The target is a hemerythrin-like domain-containing protein from a Desulfobulbaceae bacterium; hemerythrin-like domains are typically bundles of helices. The sequence used here may be one domain of the full protein.

Target sequence: MNTISIHWTPDLAVGITEIDDQHRQLFSLLADFYTNLQKGAGRDVLAKMLEDLMTYAGQHFIAEEAYLKDHPDLAQHRQQHYSFIKQMNQFERDYLLGNISLSVDMVKYVTNWLQGHISDIDKEFFSSMQSKAE

The binder is an antibody Fv, a heavy and a light variable domain, written H: and L: below. Residues are numbered sequentially along each chain as shown, not by an antibody numbering scheme.

Starting binder: VH: EVKLEESGGGLVQPGGSMKLSCAASGFFFGRHSMNWVRQSPEKGLEWVAEIRNKLNNYAIYYAESVKERFTILRDDSKSSVYLQMNSLRAEDTGIYYCSRPFSYGGVGPRFRLDVWGAGTTVTVSS VL: DIQMTQSPTSLSASVGETVTITCRTSENINNYLTWYQQKQGKSPQVLVYNAAFLEDGVPSRFSGSGSGTQYSLKINSLQPEDFGTYYCQHISSSTITFGGGTKLEIK

Modelled complex:
């Protein structure tokens, strides 16, 4: 039994309701994809779920960067968003070319990235912006 | 492999018309904006037109130099983008590239043009 | 529209030299600047994005810098494969603008 823990937890909260809700939704979309992958869902179903995940991630990065627009290290934060999108484009290309065996690797990548990015980067950036504003 | 393949170039007289095509593969075409960029020895690279994706209501933008003479079109079901060129002038001569911008999953601003085709040559000469 | 002025228009250099190409903009573009390399007979390829970040696979001898209205591309220790044409570029909400290009030739 291979299980990947795909859950938002309260210790990942960054303190901005819109952003925390979006983080929860990203984990939910990823968990839904993994469940369907394990059930042997067809290629068209998984492709649509991947498109929806990518679109939502993009919308989330736009909203997150708007909250951080005045942060002095916004460019470094964007670099992490760029790297994520580039890696997901690689998974998308591999998927379209028939390399579906990489779908579990994609789930592992996204899970680890979300947890690490939120806990190590987003929380620091949003905390520093709140301290500065006070 | 991600690929863009232009076609439809050739020789045309001033005042004439030509339609360029670009076929895409290896990515979810409908989630991306698409661009035409041209190149001549005199001007180097020059952006021509952009058509945004369905999420952005297929918004269209043109360089001022081609506005009202060129029409960019897309057909997501064929993973293709087109450039209809009318009232062609000598200064429209060049290599025409199809290009895909990098953006966050097809959403928001476009940051750079990360995929290019090999180009198709248009020559406007009498 | 944003005006982008590249300099020099052409540059001759020997293998092993270090060169710098500049791009000046008519208004602050907040580091939304891309450098492209175009080798003879090929389509352009991204070298540097967001003013200072290398695209994957680009050798570390390339570096970008600058802010506001002035940006530079530096190529340390030129290699034979670095000769070609270089373009800076900016994308706004409604337009895409390229610099005039810099042709880098072997001396």
């Amino acid at each position: 039994m291979n299980t990947i823990s795909i859950h938002w937890t309260p210790d990942l909260a960054v303190g901005i309701t819109e952003i925390d809700d979006q983080h929860r939704q990203l984990f939910s979309l990823l968990a839904d994809f993994y469940t369907n992958l394990q059930k042997g869902a067809g290629r068209d179903v998984l492709a649509k779920m991947l498109e929806d995940l990518m679109t939502y991630a993009g919308q989330h990065f736009i909203a997150e960067e708007a909250y951080l627009k005045d942060h002095p290290d916004l460019a470094q934060h964007r670099q992490q968003h760029y790297s994520f999108i580039k890696q997901m484009n690689q998974f998308e290309r591999d998927y379209l070319l028939g390399n579906i065996s990489l779908s579990v690797d994609m789930v592992k990548y996204v899970t680890n990235w979300l947890q690490g990015h939120i806990s190590d980067i987003d929380k620091e950036f949003f905390s520093s912006m709140q301290s500065k504003a006070e | 492999e991600v690929k863009l393949e232009e076609s439809g170039g050739g020789l045309v007289q001033p005042g004439g018309s030509m339609k360029l095509s670009c076929a895409a593969s290896g990515f979810f075409f409908g989630r991306h904006s698409m661009n035409w960029v041209r190149q001549s020895p005199e001007k180097g690279l020059e952006w021509v037109a952009e058509i945004r994706n369905k999420l952005n209501n297929y918004a269209i933008y043109y360089a001022e130099s081609v506005k009202e003479r060129f029409t960019i079109l897309r057909d997501d079901s064929k993973s293709s983008v087109y450039l209809q060129m009318n009232s062609l002038r000598a200064e429209d001569t060049g290599i025409y590239y199809c290009s895909r911008p990098f953006s966050y999953g097809g959403v928001g601003p476009r940051f750079r043009l990360d995929v290019w085709g090999a180009g198709t040559t248009v020559t406007v000469s009498s | 529209d944003i005006q982008m002025t590249q300099s020099p228009t052409s540059l001759s250099a020997s293998v092993g030299e270090t060169v710098t190409i500049t791009c000046r903009t008519s208004e602050n573009i907040n580091n939304y600047l891309t450098w492209y390399q175009q080798k003879q007979g090929k389509s352009p390829q991204v070298l540097v994005y967001n003013a200072a970040f290398l695209e994957d696979g680009v050798p570390s001898r390339f570096s970008g810098s600058g802010s506001g209205t002035q940006y530079s591309l530096k190529i340390n220790s030129l290699q034979p494969e670095d000769f070609g044409t270089y373009y800076c570029q900016h994308i706004s909400s409604s337009t895409i603008t390229f610099g005039g290009g810099t042709k880098l030739e072997i001396k």

Everything here is computed, structures and outcomes alike: the verdicts come from how a model rates each interface, and nothing has been measured in the lab.

The site lies almost wholly on helices. One part, around target Leu50, Glu51, Glu92, Arg93 and Leu96, mixes greasy and charged side chains and faces CDR-H1. The middle, around target Gly58, Phe61, Ile62 and Glu65, faces CDR-H3. The remaining part, around target Arg78, Tyr82, Ile85 and Lys86, is shared by CDR-H3 and the light chain. Each variant below is built from the reference, meaning the best design so far, and becomes the new reference only if it is predicted to be better.

The first variant carries one replacement, H:leucine 55 to arginine, which is expected to leave the complex with the target about unchanged. Leu55 sits in CDR-H2, at the edge of the interface, and comes only lightly near target Thr55 and Gln59. Arg55 stays near Gln59 alone. With so little contact on either side of the change, there is probably little to win or lose. The reference stays as it is.

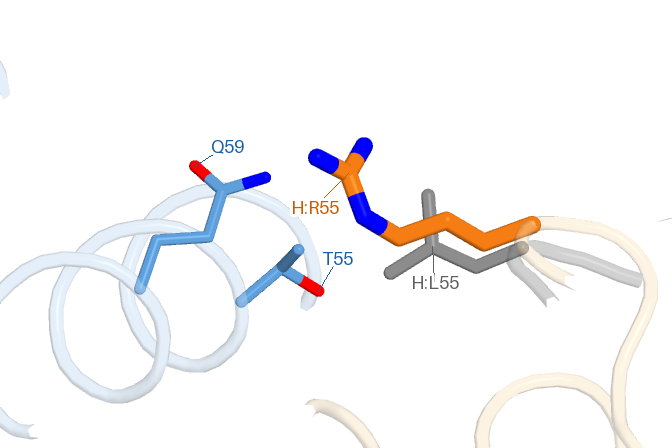
H:leucine 55 to arginine beside target Thr55 and Gln59, with the old side chain in gray, the new one in orange and the target's residues in blue. Each close-up shows one of several predicted models, with close polar atoms joined by dashes; the text counts only contacts that most of the models share.

Following H:phenylalanine 28 to leucine, H:arginine 31 to phenylalanine and H:valine 107 to isoleucine, the target is predicted to be bound far worse than by the reference. In the reference, Phe28 (CDR-H1) lies against target Leu50, Glu51, Glu92 and Leu96. Arg31, also in CDR-H1, touches Glu51 and Met54 and forms a salt bridge with Glu92, while Val107 (CDR-H3) covers Gly58 and Gln59. The model finds no placement of the variant it can trust, so the new contacts cannot be read. Phenylalanine has no charge to offer Glu92, which may be part of the problem, but the three replacements are not separated. The reference is kept.

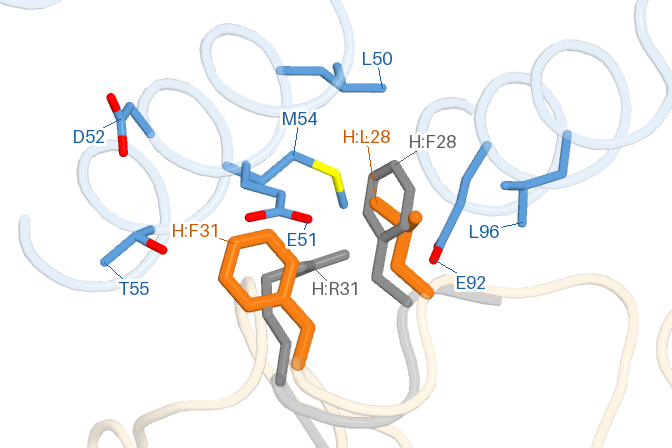
H:phenylalanine 28 to leucine and H:arginine 31 to phenylalanine, near target Leu50, Glu51, Met54, Glu92 and Leu96.

It is H:glycine 26 to glutamate with H:arginine 110 to leucine that is evaluated next, and the resulting binder is modelled as a tighter one than the reference. Gly26, in CDR-H1, has no side chain to use and only comes near target Arg93 and Leu96. Glu26 lies against Arg93 and Leu97 and forms a salt bridge with Arg93, while the nearby H:Val2 gives up its own contact with Arg93. Position 110, in CDR-H3, has no steady target contact before or after. The new pairing of opposite charges is the likeliest source of the gain, though the two replacements are not tested apart. This variant becomes the reference.

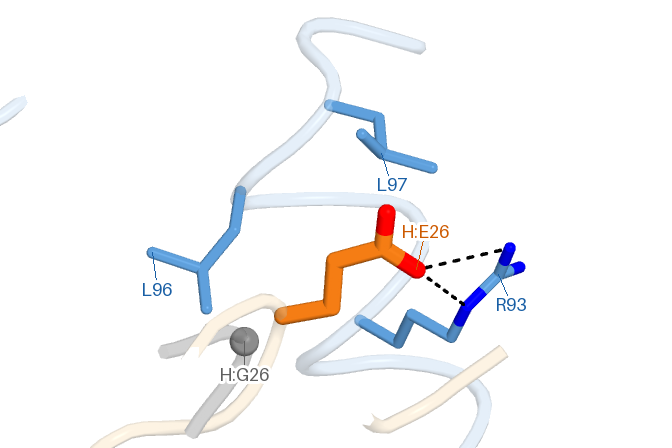
H:glycine 26 to glutamate, with target Arg93, Leu96 and Leu97.

The variant with H:serine 103 to lysine and L:asparagine 50 to threonine is annotated, by prediction, as strongly affinity-lowering. Ser103 (CDR-H3) sits loosely near target Ile85, and L:Asn50 (CDR-L2) lies against Tyr82 and hydrogen-bonds to it. No reliable placement emerges for the variant, so what replaces these contacts is unknown. A long, charged lysine may sit poorly beside greasy Ile85, but the threonine could equally be involved. The reference does not change.

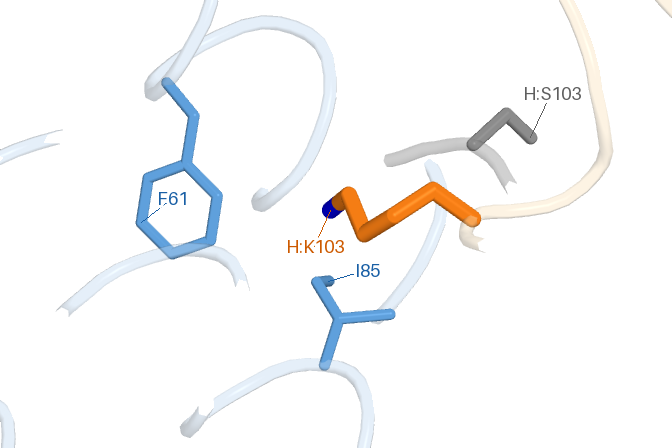
H:serine 103 to lysine, laid onto the earlier design's pose, near target Phe61 and Ile85.

Two CDR-H3 replacements, H:serine 103 to asparagine and H:glycine 108 to glutamate, are together expected to leave the complex with the target about as strong as before. Asn103 remains loosely near target Ile85, as serine does, and Glu108 remains loosely near Ile62, as glycine does. Elsewhere, H:Tyr104 gains contact with Ile62 and H:Glu26 loses contact with Leu97. Both new side chains are polar and sit at the margin, which may be why they change so little. The reference stands.

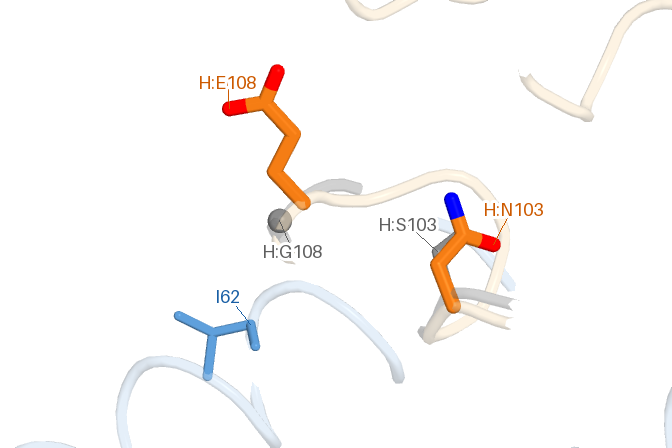
H:serine 103 to asparagine and H:glycine 108 to glutamate, with target Ile62.

Following H:phenylalanine 27 to tryptophan and L:aspartate 56 to glutamine, the target is predicted to be bound far worse than by the reference. Phe27 (CDR-H1) only grazes target Leu96, and Trp27 presses against it more fully. L:Asp56 (CDR-L2) has a salt bridge with Lys86, whereas the uncharged Gln56 has no steady contact. H:Glu26 also loses Arg93, salt bridge included, and Leu97; the backbone of L:Asn30 gains a hydrogen bond to Arg78. The loss of two opposite-charge pairings plausibly outweighs the extra contact at Leu96. The reference is retained.

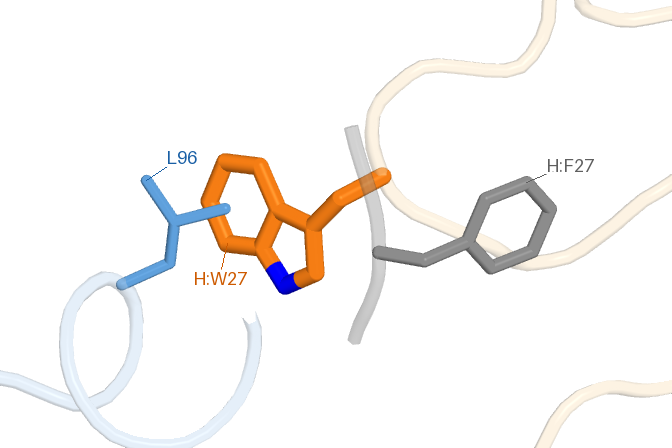
H:phenylalanine 27 to tryptophan beside target Leu96.

It is the trio H:arginine 31 to glycine, H:tyrosine 104 to glutamate and H:proline 109 to glutamine that is evaluated here, and the resulting binder is modelled as far looser than the reference. Arg31 holds the salt bridge with target Glu92. Tyr104, in CDR-H3, lies among Gly58, Phe61, Glu65, His81 and Tyr82 and hydrogen-bonds to Glu65, and Pro109 rests on Ile62. The variant has no dependable pose to compare. Glutamate at 104 would bring a negative charge towards Glu65, a likely repulsion, but the trio leaves the blame shared. The reference remains.

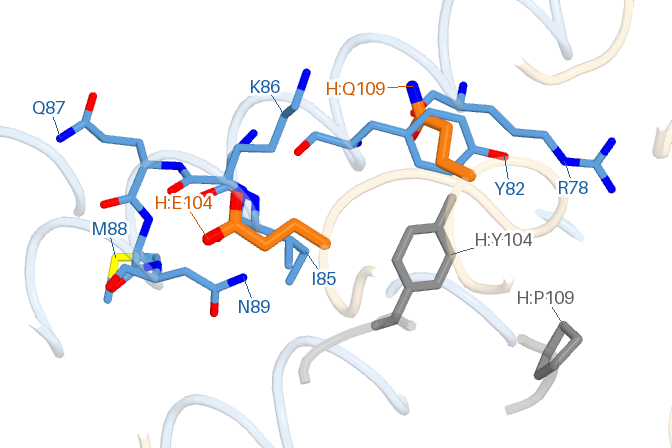
H:tyrosine 104 to glutamate and H:proline 109 to glutamine, laid onto the earlier design's pose, with target Tyr82, Ile85, Lys86 and Asn89 among the residues drawn.

The variant with H:tyrosine 104 to asparagine, H:valine 107 to proline and L:tyrosine 49 to arginine is annotated as strongly affinity-lowering, again a prediction. Tyr104 has the same broad set of contacts as in the previous variant, Val107 covers target Gly58, Gln59 and Ile62, and L:Tyr49, a framework residue, lies against Tyr82. The model cannot place this variant with confidence either. Asparagine is much smaller than tyrosine and not aromatic, so it probably cannot fill the same space; the other two replacements may also contribute. The reference is unchanged.

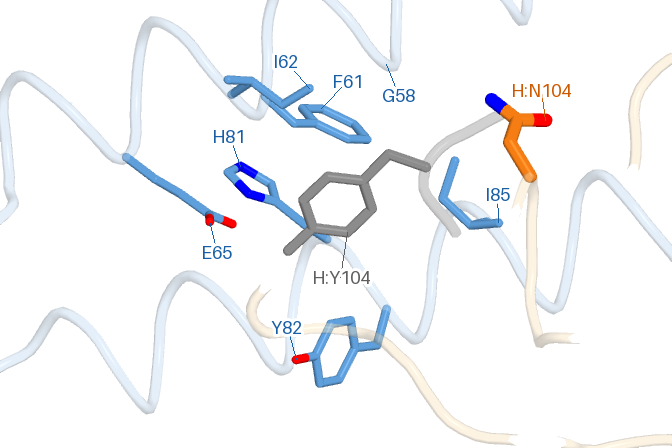
H:tyrosine 104 to asparagine, laid onto the earlier design's pose, around target Gly58, Phe61, Glu65, His81 and Tyr82.

With H:arginine 112 to lysine and L:tyrosine 32 to histidine, the complex with the target is expected to stay about as strong. Arg112 (CDR-H3) sits close to target Lys86, like charge near like. Lys112 instead touches Tyr82 and hydrogen-bonds to it. L:Tyr32 (CDR-L1) lies against Arg78 with a hydrogen bond, and His32 is merely nearby. H:Tyr104 gains a hydrogen bond to the backbone of Arg78, and L:Glu55 gains one to Tyr82. In exchange, Tyr82 loses H:Tyr104, H:Phe111 and the hydrogen bond from L:Asn50. Gains and losses seem to cancel. The reference holds.

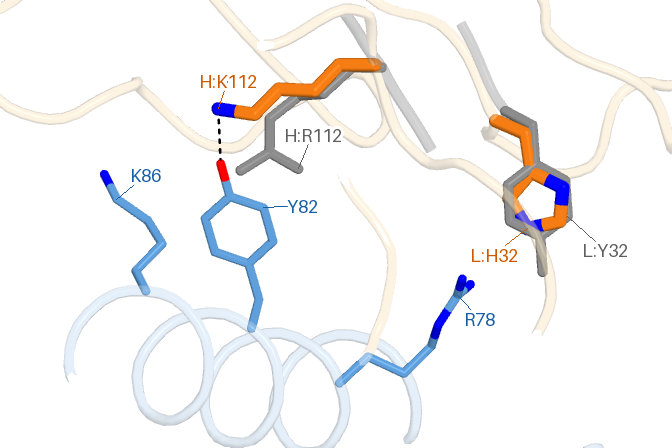
H:arginine 112 to lysine and L:tyrosine 32 to histidine, with target Arg78, Tyr82 and Lys86.

Following H:phenylalanine 102 to leucine, H:phenylalanine 111 to histidine and H:arginine 112 to glutamine, all in CDR-H3, the target is predicted to be bound worse than by the reference. Leu102 keeps Phe102's contacts with target Tyr82, Ile85 and Lys86. His111 loses Phe111's contact with Tyr82, and Gln112 gains one there. The whole pose shifts, however: H:Tyr104 loses Phe61 and its hydrogen bond to Glu65, and H:Glu26 no longer lies against Arg93. New contacts appear from H:Phe28, H:Pro109 and H:Leu110. The lost polar link to Glu65 is a plausible cost, though no single replacement can be blamed. The reference stays in place.

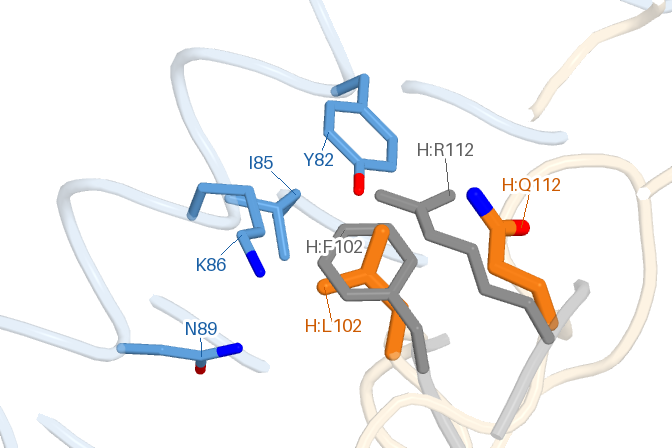
H:phenylalanine 102 to leucine and H:arginine 112 to glutamine, near target Tyr82, Ile85, Lys86 and Asn89.

It is the combination of H:phenylalanine 28 to tryptophan, H:arginine 112 to asparagine and L:asparagine 30 to aspartate that is evaluated, and the resulting binder is modelled as tighter than the reference. Phe28 touches target Glu92 and Leu96 in the current reference; Trp28 reaches these and also Ala47, Leu50 and Glu51. Asn112 removes the positive charge near Lys86 and hydrogen-bonds to Tyr82, while the backbone of L:Asp30 hydrogen-bonds to Arg78. H:Asp114 gains a salt bridge with Lys86, H:Val107 reaches Thr55, and L:Glu55 hydrogen-bonds to Tyr82. Tyr82 loses the same three partners as in the lysine 112 variant. The larger aromatic surface of tryptophan probably helps, but the gain belongs to the set. This variant is the new reference.

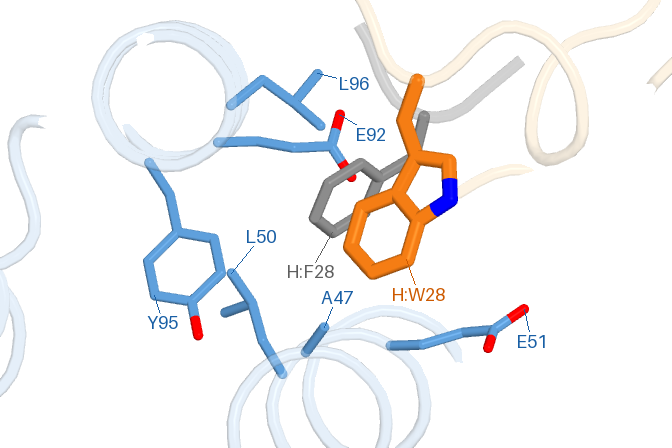
H:phenylalanine 28 to tryptophan, surrounded by target Ala47, Leu50, Glu51, Glu92 and Leu96.

The variant with H:serine 103 to tyrosine and L:asparagine 31 to leucine is annotated, as a prediction, as affinity-lowering. Tyr103 stays loosely near target Ile85, no closer than serine. L:Leu31 (CDR-L1) moves from the vicinity of Arg78 to that of Ala75. H:Leu55 and H:Val107 both lose Thr55, yet H:Arg31 gains Met54 and a hydrogen bond to Asn89, and H:Phe111 regains Tyr82. These contacts do not clearly explain the decline. The reference carries on.

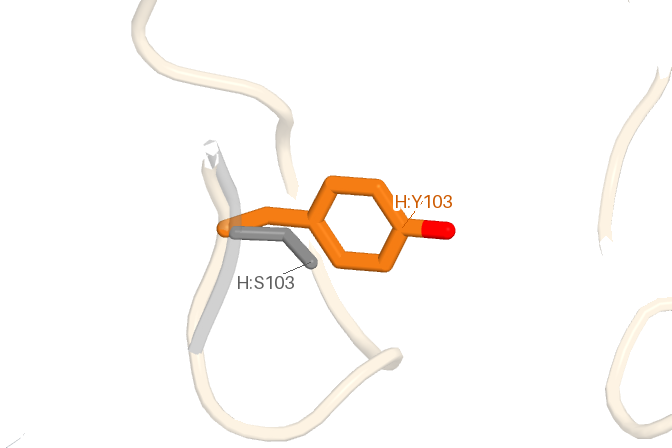
H:serine 103 to tyrosine, with no target residue close enough to be drawn.

A single replacement, H:glycine 108 to leucine, is expected to strengthen the complex with the target. Both residues sit only loosely near target Ile62, at the CDR-H3 tip. Around them, H:Tyr104 gains contact with Ile62 while H:Val107 loses it. Because nothing else changes in the sequence, the gain belongs to this replacement. A greasy side chain near Ile62 is a reasonable match, but the contacts shown are too slight to account for it fully. The variant becomes the reference.

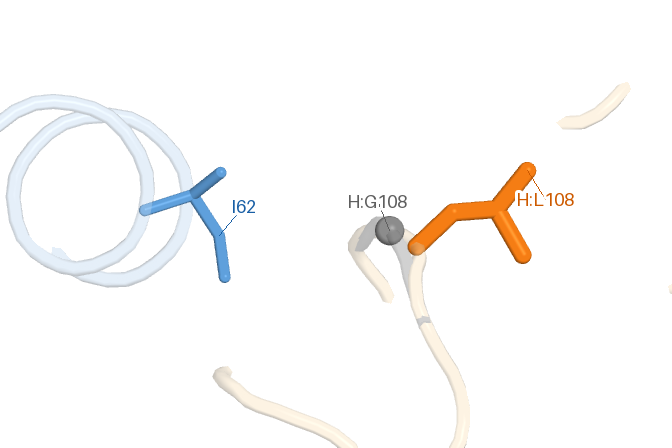
H:glycine 108 to leucine beside target Ile62.

Following L:tyrosine 49 to serine, the target is predicted to be bound about as well as by the reference. Tyr49 lies against target Tyr82. The much smaller Ser49 still touches Tyr82 and hydrogen-bonds to it, and L:Phe53 and L:Glu55 now lie against it as well. These additions may make up for the lost aromatic ring. The reference is not replaced.

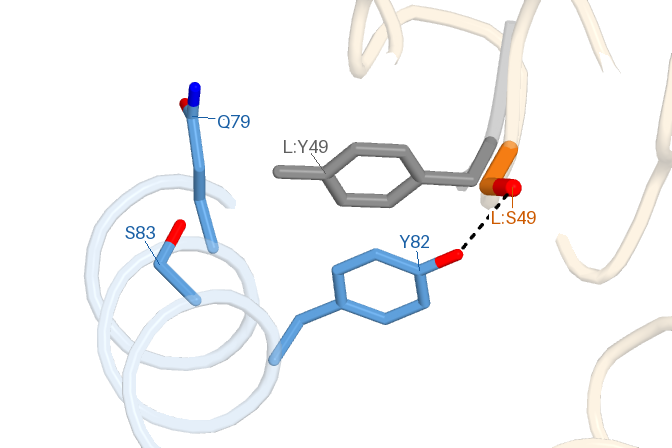
L:tyrosine 49 to serine, with target Gln79, Tyr82 and Ser83.

It is H:tyrosine 104 to phenylalanine alone that is evaluated, and the resulting binder is modelled as far looser than the reference. The two side chains differ only by tyrosine's hydroxyl. Phe104 keeps target Gly58, Phe61, His81 and Ile85, but loses contact with Ile62 and Glu65, including the hydrogen bond to Glu65; H:Val107 picks up Ile62. Leaving the charged Glu65 without its polar partner is the likely cost. The reference is kept.

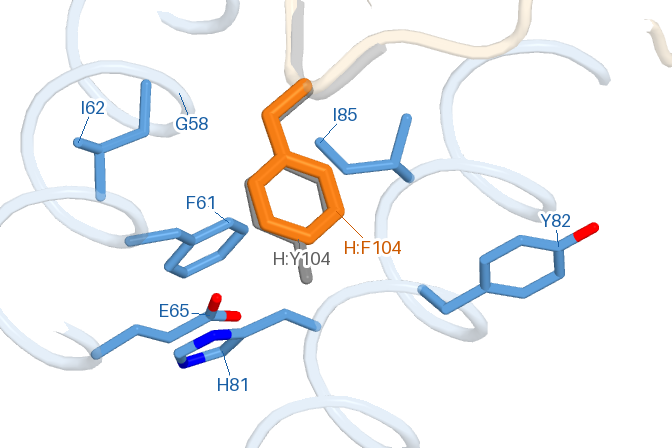
H:tyrosine 104 to phenylalanine, among target Gly58, Phe61, Ile62, Glu65, His81 and Ile85.

The variant with H:phenylalanine 27 to aspartate, H:phenylalanine 102 to tyrosine and H:leucine 108 to lysine is annotated as strongly affinity-lowering, once more by prediction. Asp27 loses Phe27's light touch on target Leu96, Tyr102 keeps Tyr82 and Lys86 but not Ile85, and Lys108 remains loosely near Ile62. The pose shifts: H:Trp28 loses Leu50 and Glu51, H:Glu26 loses Leu97, and H:Tyr104 turns up against Met54 with a hydrogen bond to Glu92. Polar groups replacing three greasy ones may disturb the packing, though the share of each is unknown. The reference stays.

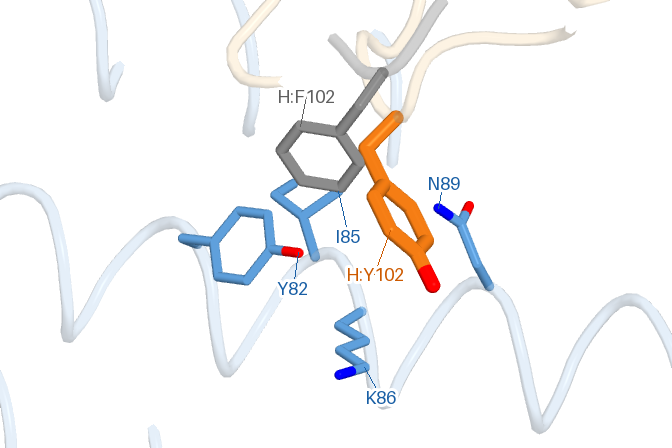
H:phenylalanine 102 to tyrosine, near target Tyr82, Ile85, Lys86 and Asn89.

The best design overall is therefore the reference set by H:glycine 108 to leucine. It is predicted to bind far better than the starting binder, and differs from it by H:Glu26, H:Trp28, H:Leu108, H:Leu110, H:Asn112 and L:Asp30.

Final binder: VH: EVKLEESGGGLVQPGGSMKLSCAASEFWFGRHSMNWVRQSPEKGLEWVAEIRNKLNNYAIYYAESVKERFTILRDDSKSSVYLQMNSLRAEDTGIYYCSRPFSYGGVLPLFNLDVWGAGTTVTVSS VL: DIQMTQSPTSLSASVGETVTITCRTSENIDNYLTWYQQKQGKSPQVLVYNAAFLEDGVPSRFSGSGSGTQYSLKINSLQPEDFGTYYCQHISSSTITFGGGTKLEIK

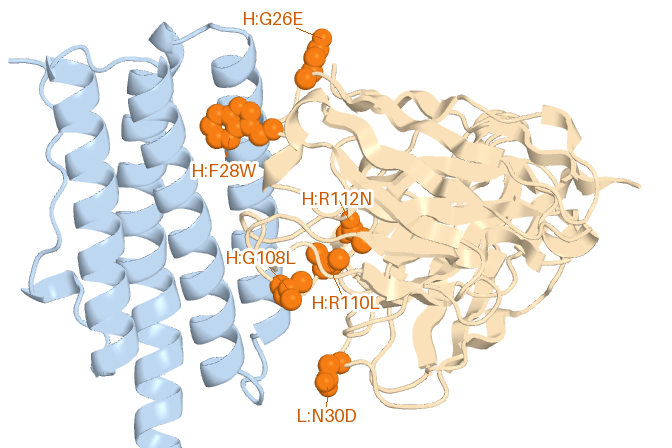
The whole final complex, with the target in pale blue, the binder in pale orange and the side chains that differ from the start as orange spheres.

For this target, the predictions favor a binder built around H:Tyr104. It needs both an aromatic ring for the pocket around target Phe61 and Ile62 and a hydroxyl for Glu65: phenylalanine alone is costly, and glutamate and asparagine appear only in failing combinations. In CDR-H1, they favor a broad aromatic at 28, tryptophan above all, an acid at 26 to meet target Arg93, and arginine at 31 to meet Glu92, though none of these is tested alone. Phe27 is also best left, since tryptophan and aspartate there both sit in losing sets.

In CDR-H3, Phe102 and Val107 are worth keeping, as every set that alters them does worse. Leucine suits position 108 on its own evidence, while glutamate there looks neutral in company. Position 103 tolerates asparagine, but lysine and tyrosine come with losses. At 112, near Lys86, asparagine belongs to a winning set, lysine to a neutral one and glutamine to a losing one, so the case for removing positive charge is suggestive only.

The light chain plays a supporting part: acids near target Lys86 and Lys69, and small or aromatic contacts on Tyr82. L:Tyr49 can become serine at no predicted cost, and H:Leu55 can become arginine. What to avoid, on these predictions, is trimming Tyr104 or giving up the charge pairs with Arg93 and Glu92.